Interviewer: The target is corrinoid adenosyltransferase: MGHRLSKIYTRTGDSGTTGLGDGSRVPKDDLRIIALGDVDELNSIVGVLRSQISISDITDKAHWDKSLSLVQHWLFDLGGEVCIPNYNLLQPVCVEFLENEIDKMNEDLPMLKEFILPSGTLACSYAHQARAVCRRAERSLMTVHSRDQNIQATALQLLNRLSDWLFVASRTLQRAEGGSEVLWQKNINDTI

The starting design is a 64-residue minibinder: MSEHREFLDSITDPDVRRALGAAVYRAVLYDDDAEEFLDEVIEFAGELSPEELIEFIQRRAARR

How does it sit?

Designer: All structures and outcomes here are computed predictions about the interface, not measurements. The binder's second helix lays Ala22, Val24, Tyr25 and Val28 across target Leu36, Phe76, Cys83 and Ile84, while its Arg18 pairs with target Asp77. Its first helix rests against loops around target Asp22 and Tyr87. This is our initial template, the best design so far, on which each trial builds.

Interviewer: Do leucine 8 to methionine and glycine 21 to lysine make a stronger or weaker binder?

Designer: Far weaker, as predicted, with no reliable placement. In the template, binder Leu8 contacts target Asp22, Ile84 and Tyr87, and binder Gly21 grazes target Gly80 and Ile84. Lysine may not fit there, but neither mutation is isolated.

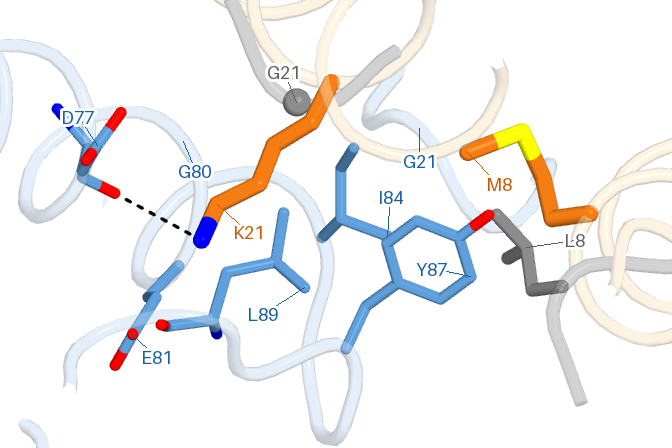
Leucine 8 to methionine and glycine 21 to lysine near target Gly80, Ile84 and Tyr87, with old side chains gray, new ones orange and target residues blue. In every panel, a dashed line is a polar contact in that particular model; only those that persist from model to model count as bonds in the text.

Interviewer: Do tyrosine 25 to phenylalanine and valine 28 to isoleucine make it stick better?

Designer: No, predicted binding stays roughly level. The ring keeps its packing but, lacking a hydroxyl, loses its hydrogen bond to target Asp40's backbone. The larger isoleucine reaches target Leu20.

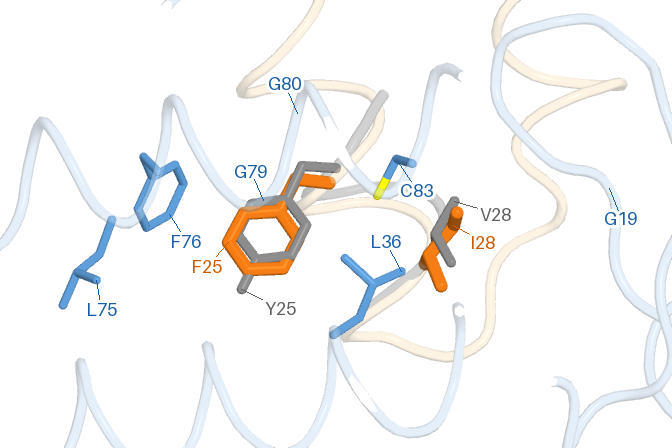
Tyrosine 25 to phenylalanine and valine 28 to isoleucine, near target Leu36, Phe76 and Cys83.

Interviewer: With arginine 17 to tyrosine, is binding tightened or loosened?

Designer: Loosened, by the look of the prediction. This second-helix position keeps its hydrogen bonds to target Tyr87 and Asn88 and adds packing against target Leu89, so the contacts don't explain the loss.

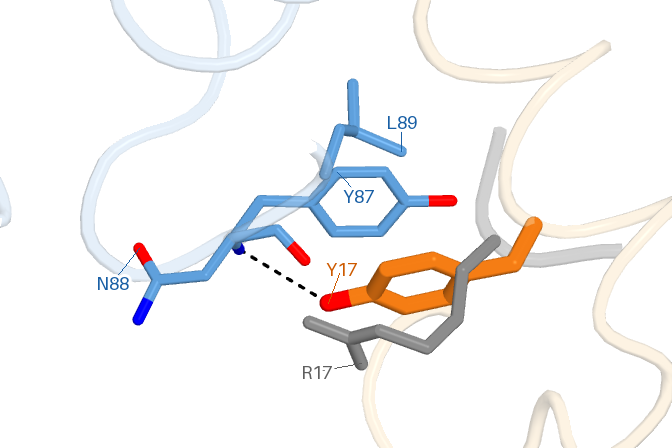
Arginine 17 to tyrosine, beside target Tyr87, Asn88 and Leu89.

Interviewer: Is the variant with leucine 8 to glycine and valine 28 to tyrosine stronger or weaker?

Designer: Much weaker in the model. Glycine gives up leucine's packing, tyrosine bonds to target Gly37's backbone, and the binder shifts. A more flexible first helix, crowding by the new ring, or both could be responsible.

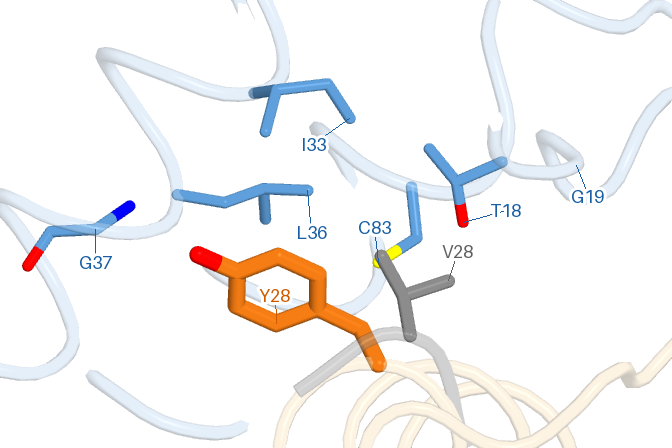
Valine 28 to tyrosine, near target Leu36, Gly37 and Cys83.

Interviewer: Does leucine 20 to isoleucine improve binding?

Designer: No, it is expected to stay about the same. This second-helix residue settles against target Tyr87, previously just brushed, while binder Leu8 loses contact with target Asp22 and Ile84.

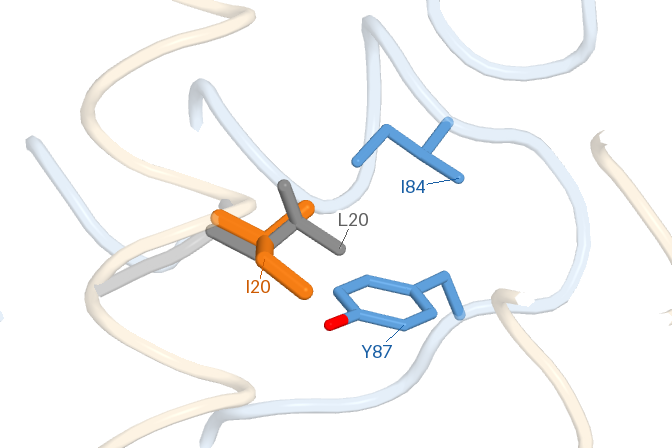
Leucine 20 to isoleucine, beside target Ile84 and Tyr87.

Interviewer: Does valine 28 to isoleucine alone tighten or loosen binding?

Designer: Seemingly neither, as modelled. It keeps target Leu36 and Cys83 and extends to target Leu20, so this hydrophobic patch appears to have room for another carbon.

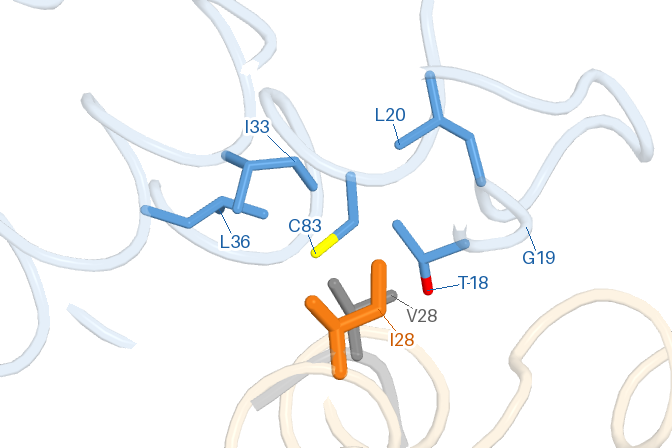
Valine 28 to isoleucine, among target Leu20, Leu36 and Cys83.

Interviewer: Is glutamate 35 to threonine stronger or weaker than the template?

Designer: Neither, it is predicted to be on par. The third-helix glutamate only skims target Gly23 and Arg25. Threonine rests against that glycine, apparently adding little.

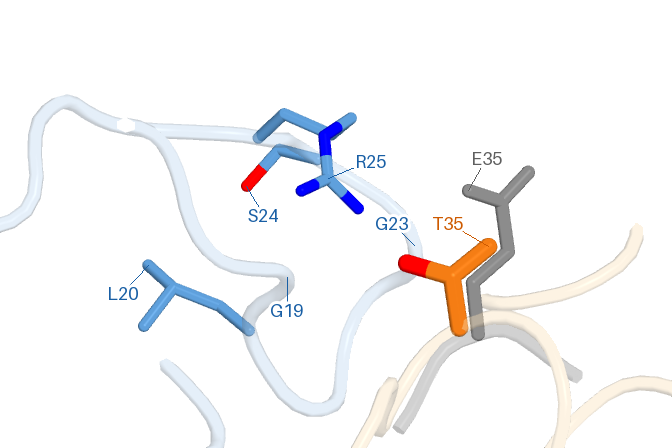
Glutamate 35 to threonine, near target Gly23 and Arg25.

Interviewer: Does arginine 64 to phenylalanine help it stick?

Designer: No, computed binding hardly moves. The binder's terminal arginine lies against target Ile8 and bonds to its backbone. Phenylalanine finds no lasting partner, suggesting that attachment is dispensable.

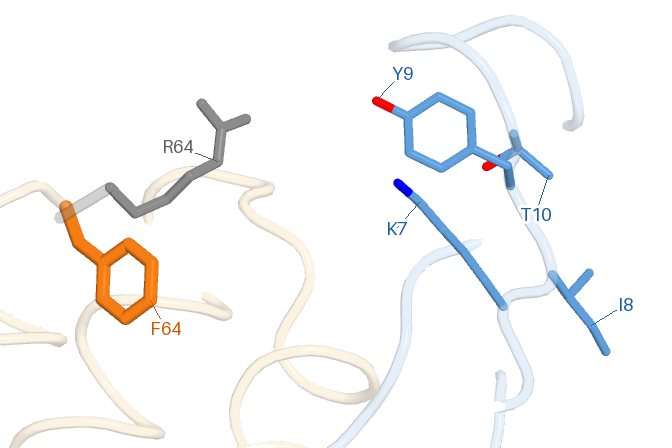
Arginine 64 to phenylalanine, near target Ile8 and Tyr9.

Interviewer: With tyrosine 25 to phenylalanine alone, is binding tighter or looser?

Designer: Neither, the prediction suggests. The ring still covers target Leu36, Phe76, Gly79 and Cys83, and the lost bond to target Asp40's backbone seems to matter little.

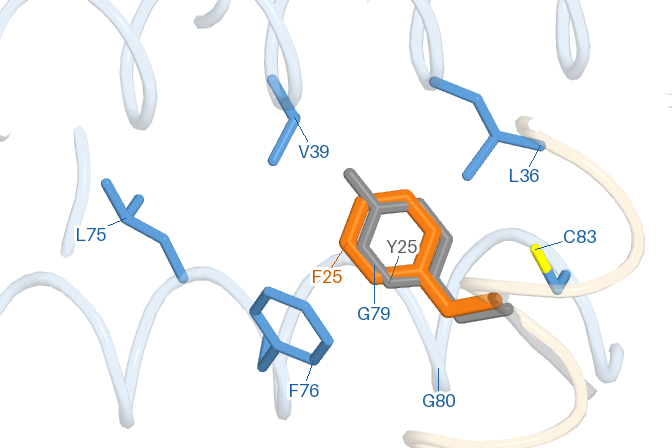
Tyrosine 25 to phenylalanine, among target Leu36, Phe76, Gly79 and Cys83.

Interviewer: Tyrosine 25 to aspartate with arginine 64 to leucine: stronger or weaker?

Designer: Weaker, as computed. Of the ring's partners, aspartate keeps only target Gly79, and it brings negative charge near target Asp40. Leucine loses target Ile8. Since losing that contact is tolerated with phenylalanine, aspartate is the likelier cause, though it isn't tested alone.

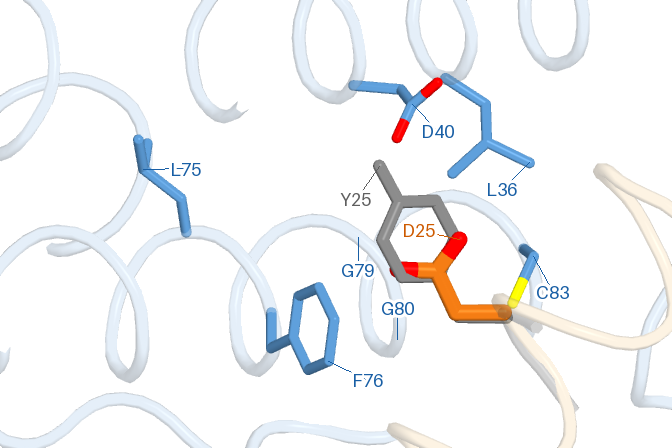
Tyrosine 25 to aspartate, near target Asp40, Phe76 and Gly79.

Interviewer: Does alanine 34 to leucine improve the hold?

Designer: No, the modelled hold is similar. This third-helix position goes from grazing target Leu20 to packing against it, but binder His4 and Leu8 lose target Asp22, perhaps offsetting that.

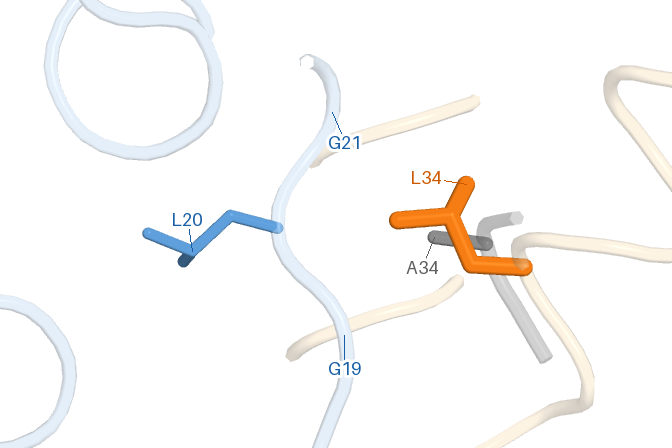
Alanine 34 to leucine, beside target Gly19 and Leu20.

Interviewer: Does aspartate 31 to glycine tighten or loosen things?

Designer: Apparently neither, in the prediction. The salt bridge from the second helix to target Lys28 disappears, while binder Asp33 and Glu35 pair with target Arg25, possibly compensating.

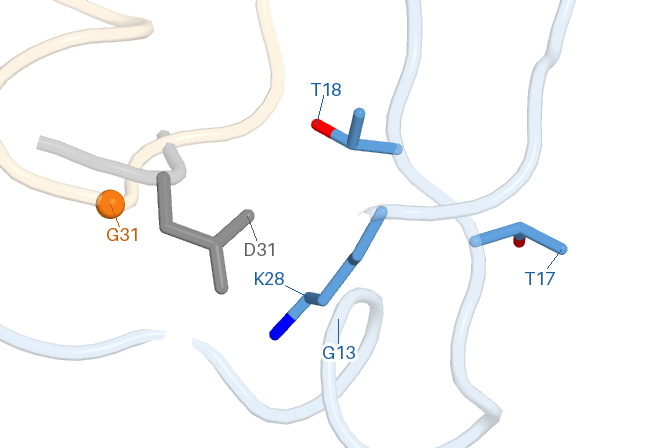
Aspartate 31 to glycine, near target Thr18 and Lys28.

Interviewer: Are leucine 8 to histidine and aspartate 33 to histidine together stronger or weaker?

Designer: About level with the template, as predicted. Binder His8 keeps target Ile84 and Tyr87 and bonds to target Gly21's backbone. In the binder's loop, His33 bonds to target Thr10 and Thr12, where aspartate hardly reaches. Binder Asp31 loses its salt bridge, however, which may cancel the gains.

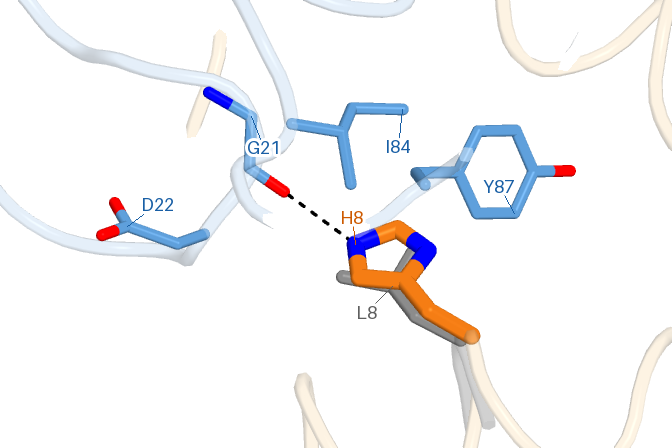
Leucine 8 to histidine, near target Gly21, Ile84 and Tyr87.

Interviewer: Does leucine 8 to valine make it stick better?

Designer: Yes, predicted binding improves, and this becomes the template. Valine keeps target Ile84 and Tyr87 but releases target Asp22, which binder Ser2 and Arg5 now engage. Binder Glu35 also pairs with target Arg25. The shorter hydrophobic side chain may let the first helix settle more favorably.

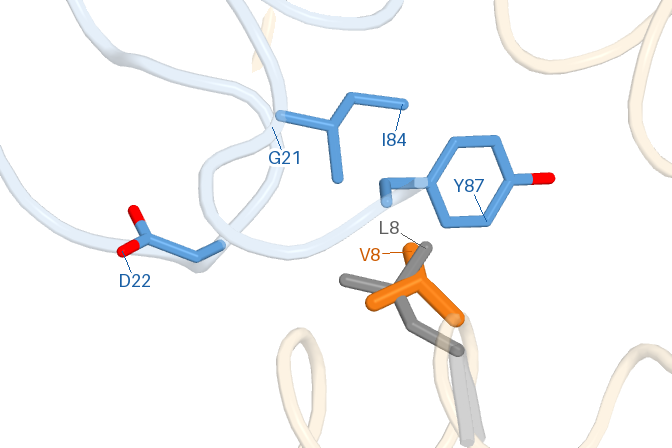
Leucine 8 to valine, near target Asp22, Ile84 and Tyr87.

Interviewer: On this template, does leucine 20 to isoleucine tighten or loosen binding?

Designer: Seemingly neither, as computed. Leucine brushes target Tyr87, and isoleucine only adds a glancing touch on target Ile84, so the position looks peripheral.

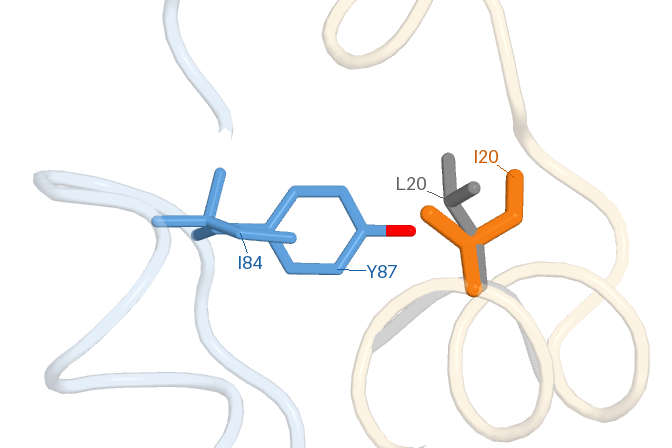
Leucine 20 to isoleucine, near target Ile84 and Tyr87.

Interviewer: Do histidine 4 to asparagine and arginine 18 to asparagine give a stronger or weaker binder?

Designer: Weaker, the model predicts. Binder position 4 keeps target Gly23 but loses target Asp22, and position 18 trades its salt bridge with target Asp77 for a hydrogen bond. Both loosen contact with acidic residues, and either could account for the drop.

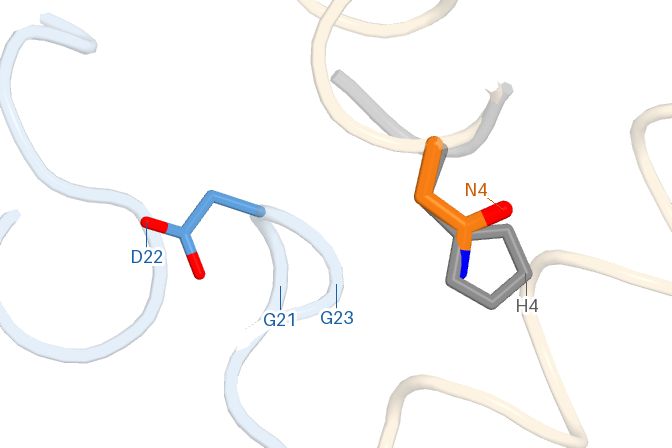
Histidine 4 to asparagine, beside target Asp22 and Gly23.

Interviewer: Do tyrosine 25 to arginine and valine 28 to isoleucine improve binding?

Designer: Yes, it is predicted to improve, and both join the template. Arginine forms a salt bridge with target Asp40 while its long chain still lies against target Phe76 and Gly79. Isoleucine holds target Leu36 and Cys83 and adds target Thr18 and Leu20. Binder Arg5 also gains a salt bridge with target Asp22. Isoleucine alone is neutral on the earlier template, which points toward arginine, but the two may cooperate.

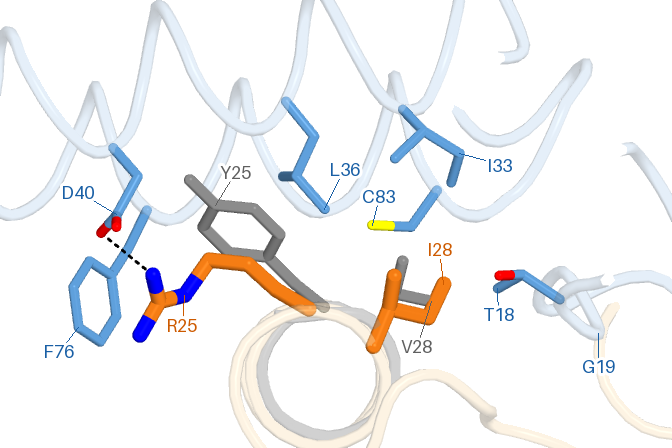
Tyrosine 25 to arginine and valine 28 to isoleucine, near target Thr18, Leu36, Asp40 and Phe76.

Interviewer: Which design comes out best overall?

Designer: The one carrying Val8, Arg25 and Ile28, with a confidently modelled interface and better predicted binding than the start: MSEHREFVDSITDPDVRRALGAAVRRAILYDDDAEEFLDEVIEFAGELSPEELIEFIQRRAARR

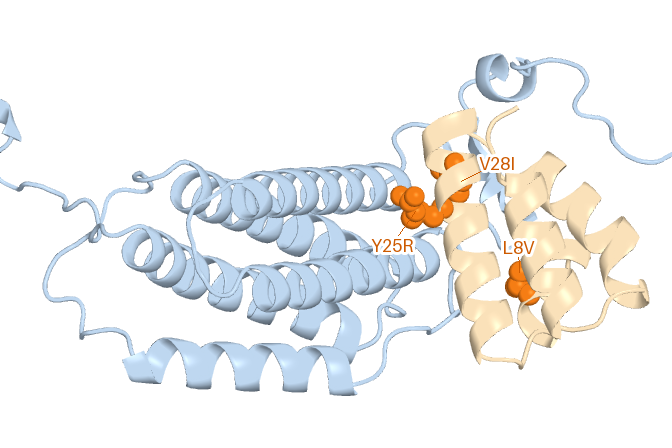
The whole final complex, with the target pale blue, the binder pale orange and side chains that differ from the start as orange spheres.

Interviewer: What does this target want from a binder?

Designer: The predictions favor compact hydrophobic contacts bordered by positive charges. On the binder, that means valine at 8 against target Ile84 and Tyr87, Ala22 and Val24 against target Phe76 and Ile84, and a branched aliphatic residue at 28 against target Leu36 and Cys83. Binder arginines at 5, 18 and 25 meet target Asp22, Asp77 and Asp40 respectively, and arginine is preferred over tyrosine at 17.

Binder positions 20, 31, 34, 35 and 64 tolerate the substitutions tried. The predictions caution against glycine or methionine at 8, lysine at 21, aspartate at 25, tyrosine at 28 and asparagines at 4 and 18, although each of those warnings comes from paired mutations.